Scientist: The target is a bacterial Mut7-C RNAse domain-containing protein.

Target sequence: MKFAADRMLGKLARWLRLLGYDTIYFNEICNDQFLALAKEGRILLSRNTRLKDKVETERFLFIESDDFRAQLQEVFGKLALTPDPEKFFTRCILCNGALEPVEASNVIENVPDYVLTAHSKFSRCNRCRKVYWPGTHVTRSLDEIERLFATRKST

Starting minibinder: MSDKEIVKELVKAFQEGKISSSETVKRIRSKFGGSSIYLALEVLKEMLGDEKKRNVAMILFVQFALENSDDDDDELLQALMSLFQSIKSSSSSQ

A model of the two together, with the target as the first chain:
């Protein structure tokens, strides 16, 4: 299942990418070009009321909430989706490129030597070419996430 | 029953399909307020070491991250990507 999100849904698009969904995000797009993406098999996500009044395609989902947490629940509820952890973190959240496995020999100049000796599994975005590798220590990665939660508003 | 055991019972209800991931997190937050994230993280850290419970933990980590997101979530999302790639690459079959 693939999505296209308009300018009001940038955070929703990033979260959908995190969960492994191919989600094109448009900061600007004209209405006719946006609607044409449904013919390519994408579900259109929009809060644009002018499109809501003109829509005849089953591949358009009007997003009612202005809170992105509720927006994600709307998408999952209305489309009967369940999270699939096998898809998690298979897409670049920044550019929507697929993350593909890559051999260490192909990234040797972009990765510190200690990472190359500790890991054999690397990923690279097929669009922006950013290289990803596992954290060297799961416990430290968990502590960093805990620190980030502590600095955020939890309401 | 300890606060940690209460969290474990709610996570078990999620595993058994009795409540959703959203409802699981909602109930934890309702019982413990702002401190709920640290208790949940302790339970989820233990589960990440168990291959049978890892996927459940990943789903709940994402749900907690969603509930704690704000306009500055780029760093959090990148930290989650790094963590879960590390977990997937450290499969017990290797």
């Amino acid at each position: 299942m693939k999505f296209a999100a308009d300018r009001m849904l940038g955070k929703l698009a990033r979260w959908l990418r995190l969960l492994g969904y191919d989600t094109i995000y448009f900061n600007e797009i004209c209405n006719d070009q946006f609607l044409a993406l449904a013919k390519e098999g994408r579900i259109l996500l929009s809060r644009n009321t002018r499109l809501k009044d003109k829509v005849e395609t089953e591949r358009f989902l009007f997003i009612e909430s202005d809170d992105f947490r509720a927006q994600l629940q709307e998408v999952f509820g209305k489309l009967a989706l369940t999270p699939d952890p096998e898809k998690f973190f298979t897409r670049c959240i920044l550019c929507n490129g697929a993350l593909e496995p890559v051999e260490a020999s192909n990234v040797i100049e972009n990765v510190p030597d200690y990472v190359l000796t500790a890991h054999s599994k690397f990923s690279r975005c097929n669009r922006c070419r950013k290289v990803y590798w596992p954290g060297t220590h799961v416990t430290r990665s968990l502590d960093e996430i805990e620190r980030l939660f502590a600095t955020r508003k939890s309401t | 029953m300890s606060d940690k055991e209460i969290v474990k019972e709610l996570v078990k209800a999620f595993q058994e399909g009795k409540i959703s991931s959203s409802e699981t997190v909602k109930r934890i937050r309702s019982k413990f307020g702002g401190s709920s994230i640290y208790l949940a993280l302790e339970v989820l850290k233990e589960m990440l070491g168990d291959e049978k419970k890892r996927n459940v933990a990943m789903i709940l980590f994402v749900q907690f991250a969603l509930e704690n997101s704000d306009d500055d979530d780029d760093e959090l999302l990148q930290a989650l990507m790094s963590l879960f790639q590390s977990i997937k690459s450290s499969s017990s079959s290797q």

All structures and binding effects here are computed rather than measured.

Are L66I and L77M likely to reinforce the interaction? Binder L66 rests against target W15, F68, R69 and L72, and binder L77 against target W15, L18 and I93.

Colleague: Yes, likely reinforced, and both substitutions carry forward. I66 keeps the same partners, while M77 also reaches target R14. Branched isoleucine or flexible methionine may fit better around target W15, but their effects can't be separated.

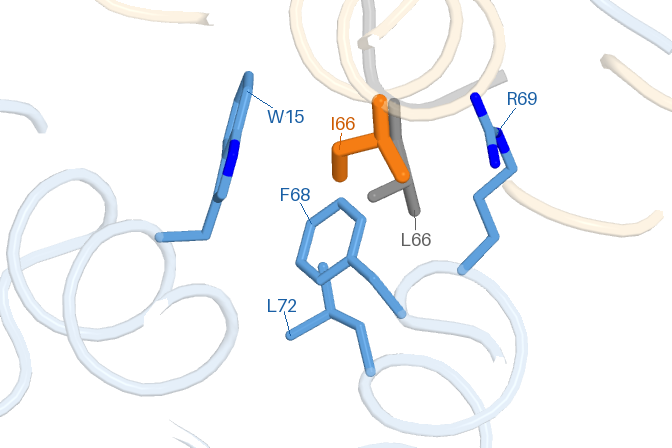
Binder L66I beside target W15, F68, R69 and L72, with the old side chain gray, the new orange and target residues blue. In every panel, a dashed line is a polar contact in that particular model; the text goes by what most predictions agree on, which may be fewer bonds.

Scientist: Does the binder attach better after I66D, E67A and I87Y? I66 occupies that patch, E67 makes a backbone hydrogen bond with target R69, and I87 touches target V138.

Colleague: No, it is predicted to attach far less well, with no reliable bound arrangement. Burying aspartate's charge among hydrophobic side chains is a plausible cause.

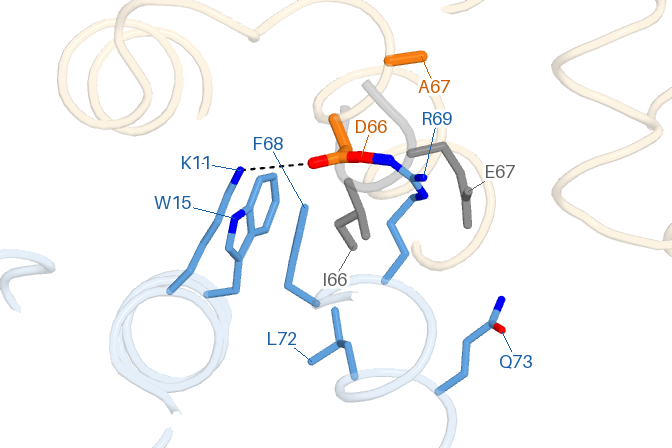
Binder I66D and E67A with target W15, F68, R69 and L72.

Scientist: Suppose we swap in I37M, E67K and F84Y. Binder I37 contacts target F149, E67 bonds to target R69, and F84 lies against target F88. An upgrade?

Colleague: No, a large predicted downgrade. M37 keeps its partner, but K67 only grazes target R69 and Q73, perhaps repelled by the arginine. Y84 trades its contact with target F88 for a hydrogen bond to the target's P85 backbone, possibly a poor exchange.

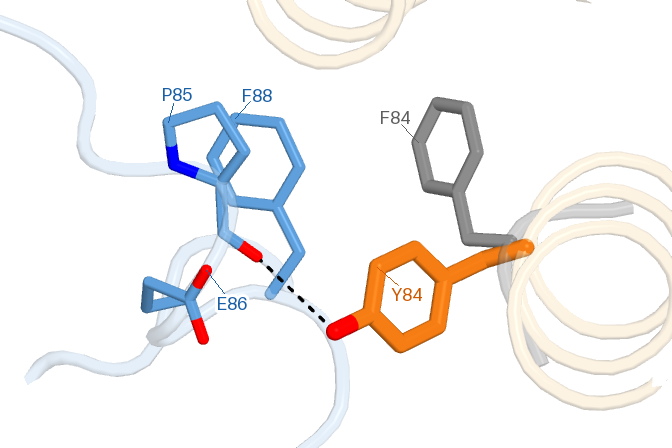
Binder F84Y with target P85, E86 and F88.

Scientist: Would S22F, M81G and Q85M change binding? Binder S22 hydrogen-bonds to target Q73, M81 touches target F89 and Y132, and Q85 meets target F89 and P134 and hydrogen-bonds to target S123.

Colleague: Yes, binding is predicted to be stronger, making this the best design so far. F22 leans on target Q73, and G81 hardly touches anything. M85 spreads across target F89, F122, S123, Y132, W133 and P134. Methionine suits that aromatic-rich surface, and glycine may make room for it, though neither is tested alone.

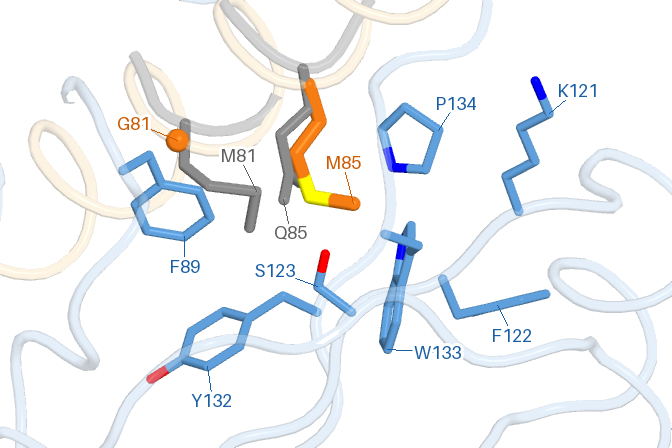
Binder Q85M and M81G with target F89, F122, Y132, W133 and P134.

Scientist: Are D73Q and L76I likely to strengthen the interaction? Binder D73 forms a salt bridge with target R14 and a hydrogen bond with target W15, while L76 contacts target L148 and F149.

Colleague: No, it is likely left as is, so neither is kept. Q73 loses the salt bridge but retains the hydrogen bond and touches target K11. I76 keeps its partners and adds target R152. Gains and losses may cancel.

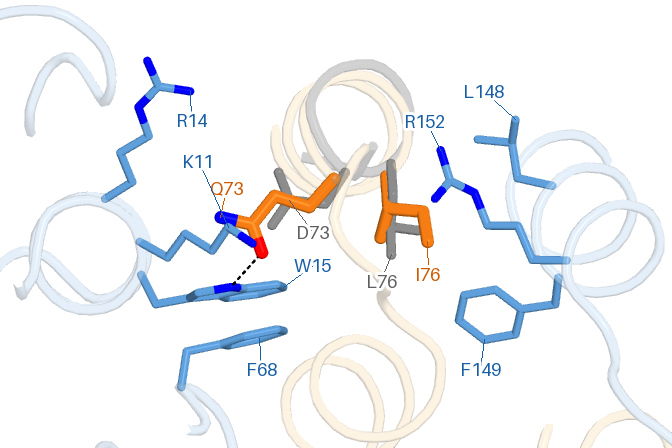
Binder D73Q and L76I with target K11, R14, W15, L148, F149 and R152.

Scientist: Does it attach better with K45Y and E67G? Binder K45 lies along target L142 and forms salt bridges with target D143 and E146. E67 only brushes target R69.

Colleague: No, far less well in the prediction, which finds no convincing complex. Tyrosine cannot replace lysine's charge pairing, and glycine may loosen the binder's fourth helix.

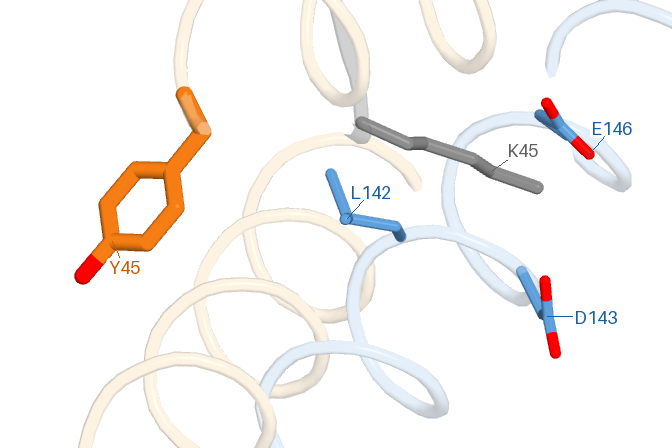
Binder K45Y, laid onto the earlier design's pose, with target L142, D143 and E146.

Scientist: Would I19L, A79K and F84Y be an upgrade? Binder I19, in a loop, has no steady target contact. A79 touches target I145, and F84 sits against target F88 and F89.

Colleague: No, a large predicted downgrade, without a dependable binding pose. Tyrosine at 84 appears in a second weakened variant, so its hydroxyl may suit that aromatic patch poorly, but the other substitutions could contribute.

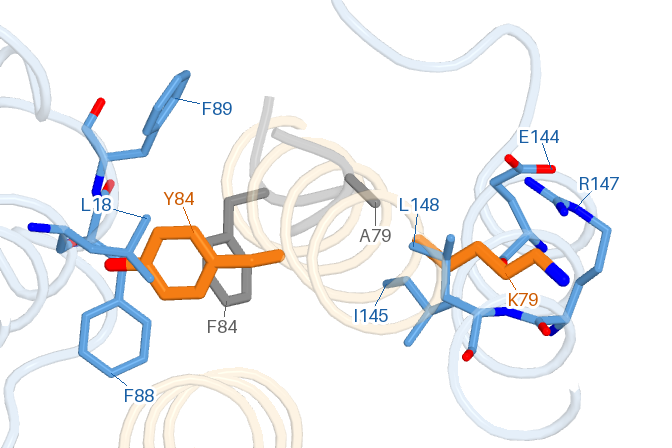
Binder F84Y and A79K, laid onto the earlier design's pose, with target F88, F89, E144 and I145.

Scientist: Would K45Y, A65G, E75Q and F84Q make any difference? Binder K45 and F84 sit as before, and A65 touches target F149. E75 contacts target L148 and pairs with target R147, close to the like-charged target E144.

Colleague: Yes, binding is predicted to be far weaker, with no trustworthy placement. Losing lysine's charge and phenylalanine's ring while putting glycine into a helix offers several possible causes.

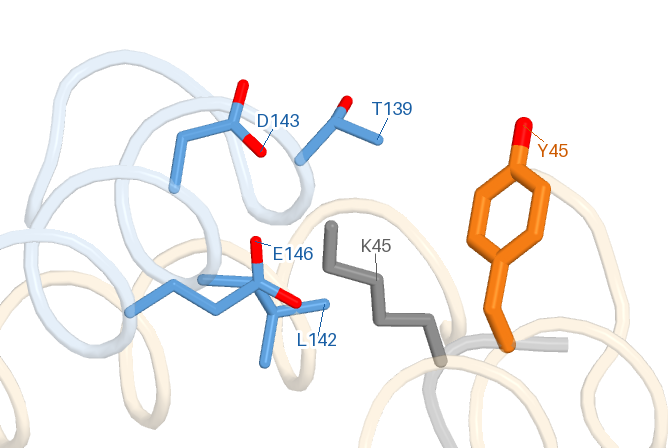
Binder K45Y, laid onto the earlier design's pose, with target T139, L142, D143 and E146.

Scientist: Are F64K and E75R likely to reinforce it? Binder F64 rests on target F149, and E75 lies near target E144, R147 and L148.

Colleague: No, likely badly undermined, and the model cannot place the binder with confidence. Arginine might pair with target E144 but would also face target R147, while lysine brings charge to a hydrophobic contact.

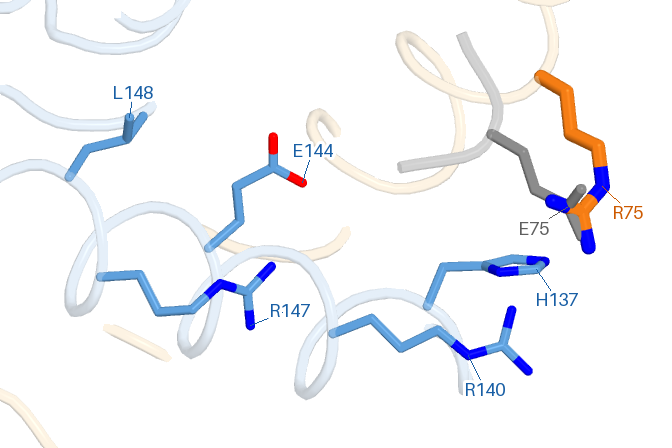
Binder E75R with target E144, R147 and L148.

Scientist: Does it attach better after L41A, V62G, M77Q and L83H? Binder L41 touches target E146 and F149, and V62 target L19 and F88. M77 covers target R14, W15, L18 and I93, and L83 target S141, L142 and I145.

Colleague: No, it is expected to attach much less well, and no clear pose emerges. Shrinking or adding polarity to these side chains probably strips hydrophobic packing from three binder helices at once.

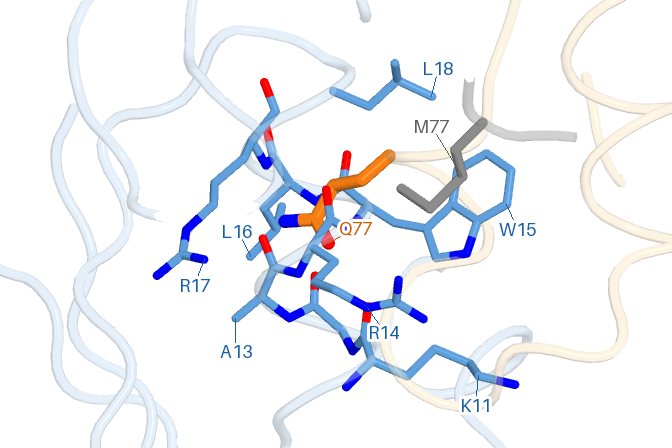
Binder M77Q, laid onto the earlier design's pose, with target R14, W15 and L18.

Scientist: Suppose we introduce K45F, D74Y, S89Y and S90F. Binder K45 pairs with target D143 and E146, and D74 with target R14. S89 and S90 just skim target K121 and V138, respectively. An upgrade?

Colleague: No, a predicted downgrade. F45 contacts target V138 and L142, Y74 reaches target L94, Y89 meets target K121 and P134, and F90 makes only glancing contact. The new packing apparently fails to repay the lost salt bridges.

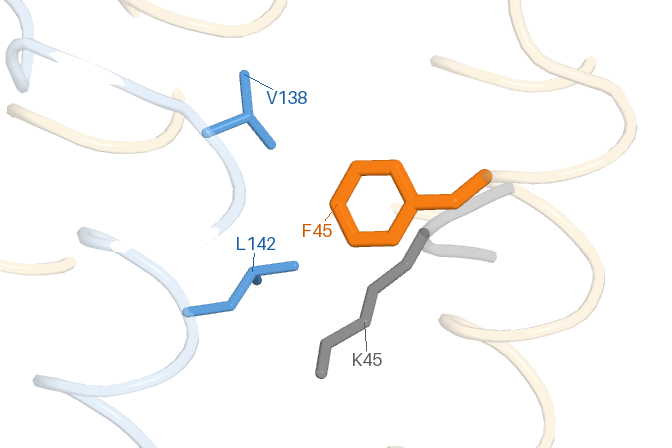
Binder K45F with target V138 and L142, the old binder laid onto the new pose.

Scientist: Would F22E and F84Y alter binding? Binder F22 leans on target Q73, and F84 on target F88 and F89.

Colleague: Yes, it is modelled to bind more weakly. E22 adds a hydrogen bond to target Q73. Y84 again bonds to the target's P85 backbone, keeping target F88 but losing target F89. Its hydroxyl may draw the ring away from useful packing, though E22 could share responsibility.

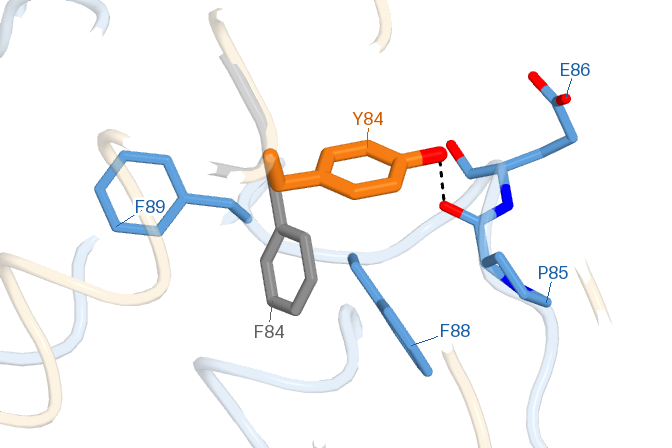
Binder F84Y with target P85, E86, F88 and F89.

Scientist: Are L76Y, L80I, F84E and S89P likely to strengthen the interaction? Binder L76 contacts target L148 and F149, L80 target W15 and L18, and F84 target F88 and F89. S89 grazes target K121.

Colleague: No, likely severely undermined, with no credible bound structure. All lie in the binder's fifth helix, where glutamate would face aromatic rings and proline could disrupt the backbone.

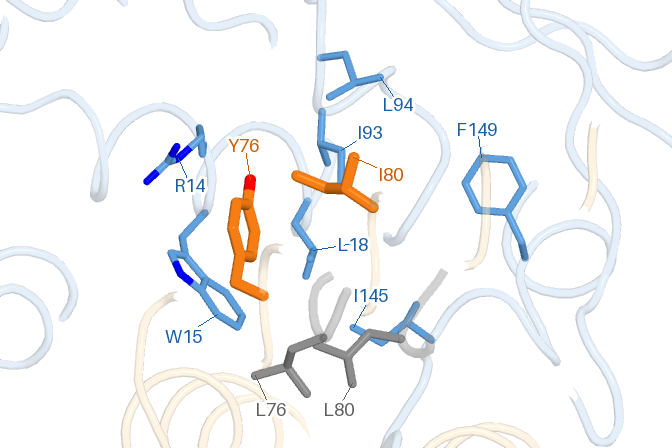
Binder L76Y and L80I with target W15, L18, I145 and F149.

Scientist: Does it attach better with N55S, N68Y, M77L and A79K? Binder N55 touches target P85, N68 target F149, and A79 target I145. M77 still covers target R14, W15, L18 and I93.

Colleague: Yes, it is predicted to attach better, and this becomes the best design so far. S55 keeps its contact, while the restored L77 covers just target W15 and L18. Y68 lies against target F149 and S154 and makes a backbone hydrogen bond with target R152. K79 retains target I145 and gains a salt bridge to target E144. That ring and charge pair plausibly help. They also suggest A79K was not enough on its own to explain the earlier loss with I19L and F84Y.

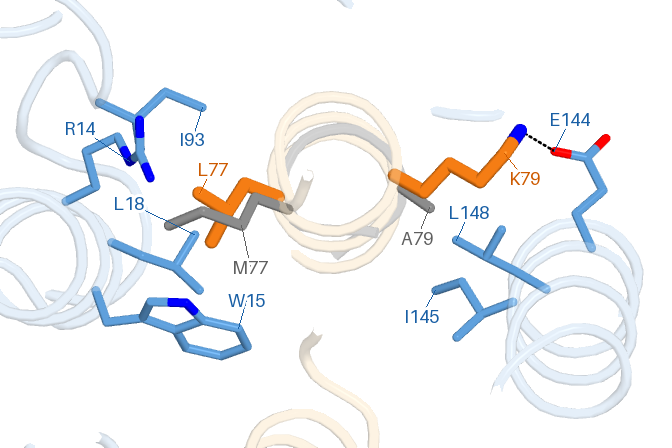
Binder M77L and A79K with target W15, L18, E144 and I145.

Scientist: Would E67M, S82Q and F84V be an upgrade? Binder E67 now has a salt bridge and a backbone hydrogen bond with target R69. S82 touches target P134 and bonds to the backbone of target W133 and G135. F84 contacts target L18, F88 and F89.

Colleague: No, more of a wash in the prediction, so none is kept. M67 and Q82 retain only their backbone bonds, to target R69 and G135 respectively. V84 still meets target F88 and F89, suggesting that nonpolar character matters more there than a ring.

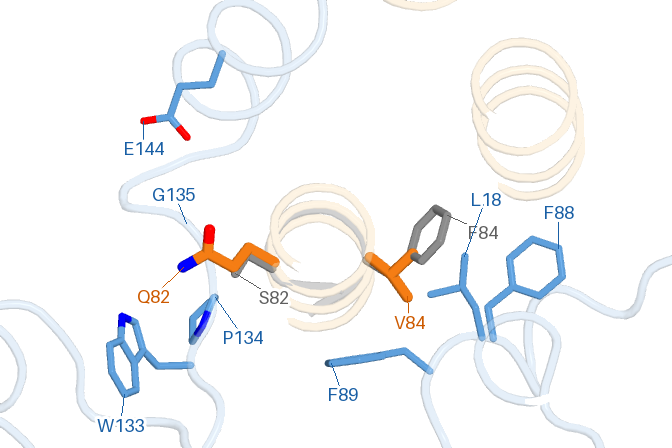
Binder S82Q and F84V with target F88, F89, W133, P134 and G135.

Scientist: Would Y38H, L41P and F64W change binding? Binder Y38 and L41 both touch target E146, and F64 now barely reaches target F149.

Colleague: No, predicted binding is essentially unchanged, and the best design so far stays. H38 adds a hydrogen bond to target E146, P41 keeps its contact, and W64 settles against target F149. Those gains might offset strain from a helical proline, but the contacts don't settle it.

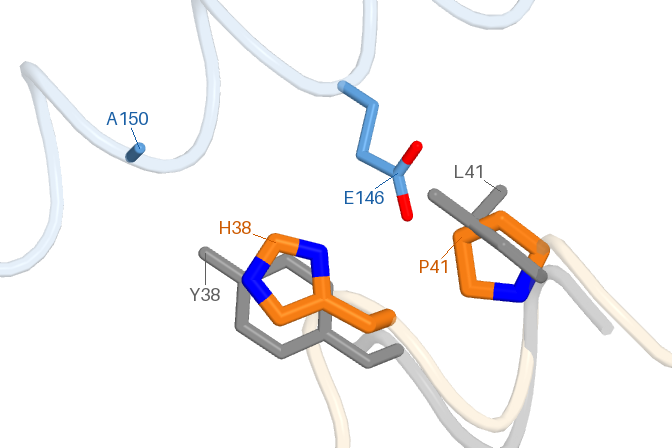
Binder Y38H and L41P with target E146 and A150.

Scientist: Are E67Y, Y68Q, L77I and L83N likely to reinforce the interaction? Binder E67 pairs with target R69, and Y68 meets target F149, R152 and S154. L77 touches target W15 and L18, and L83 target V138, S141, L142 and I145.

Colleague: No, likely greatly undermined. Y67 loses the salt bridge, Q68 keeps only target F149, and I77 adds target I93. N83 hydrogen-bonds to target S141 but loses target V138 and L142. Since M67 gave up the same salt bridge without evident cost, reduced packing at 68 and 83 seems the likelier cause.

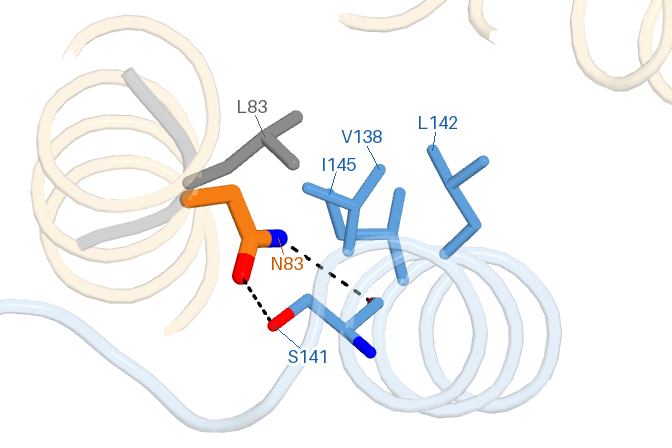
Binder L83N with target V138, S141, L142 and I145.

Scientist: Which design is best overall?

Colleague: The one carrying S22F, N55S, L66I, N68Y, A79K, M81G and Q85M. It is predicted to bind far better than the start, with a confidently modelled interface.

Final sequence: MSDKEIVKELVKAFQEGKISSFETVKRIRSKFGGSSIYLALEVLKEMLGDEKKRSVAMILFVQFAIEYSDDDDDELLQKLGSLFMSIKSSSSSQ

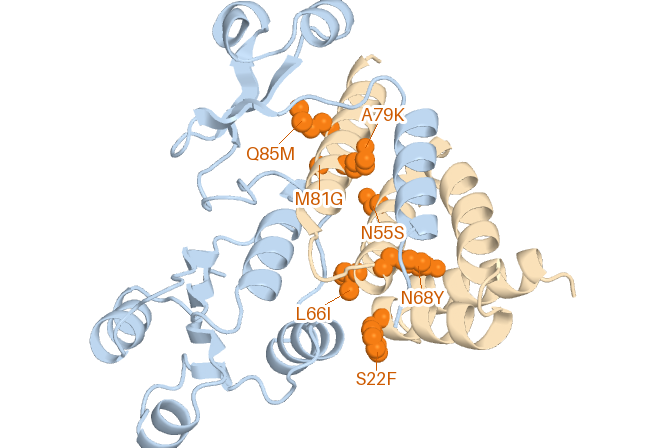
The final complex, with the target pale blue, the binder pale orange and side chains that differ from the start as orange spheres.

Scientist: What does this target want from a binder?

Colleague: The predictions favor broad hydrophobic coverage from the binder's fourth and fifth helices, although these lessons all come from combined substitutions. That means nonpolar residues at binder 66, 77 and 80 around target W15, leucine at 83 against target L142 and I145, and phenylalanine or valine at 84 against target F88 and F89. They also favor methionine at 85 near target Y132 and W133, alongside glycine at 81, and tyrosine at 68 on target F149.

Around that core, they favor binder K45 facing target D143 and E146, and K79 facing target E144. The salt bridges from binder 67 and 73 look more dispensable.

They disfavor charged or polar replacements at binder 66, 83 and 84, including tyrosine at 84, as well as aromatics at 45 and wholesale trimming of hydrophobic side chains. A new hydrogen bond does not appear to make up for lost packing.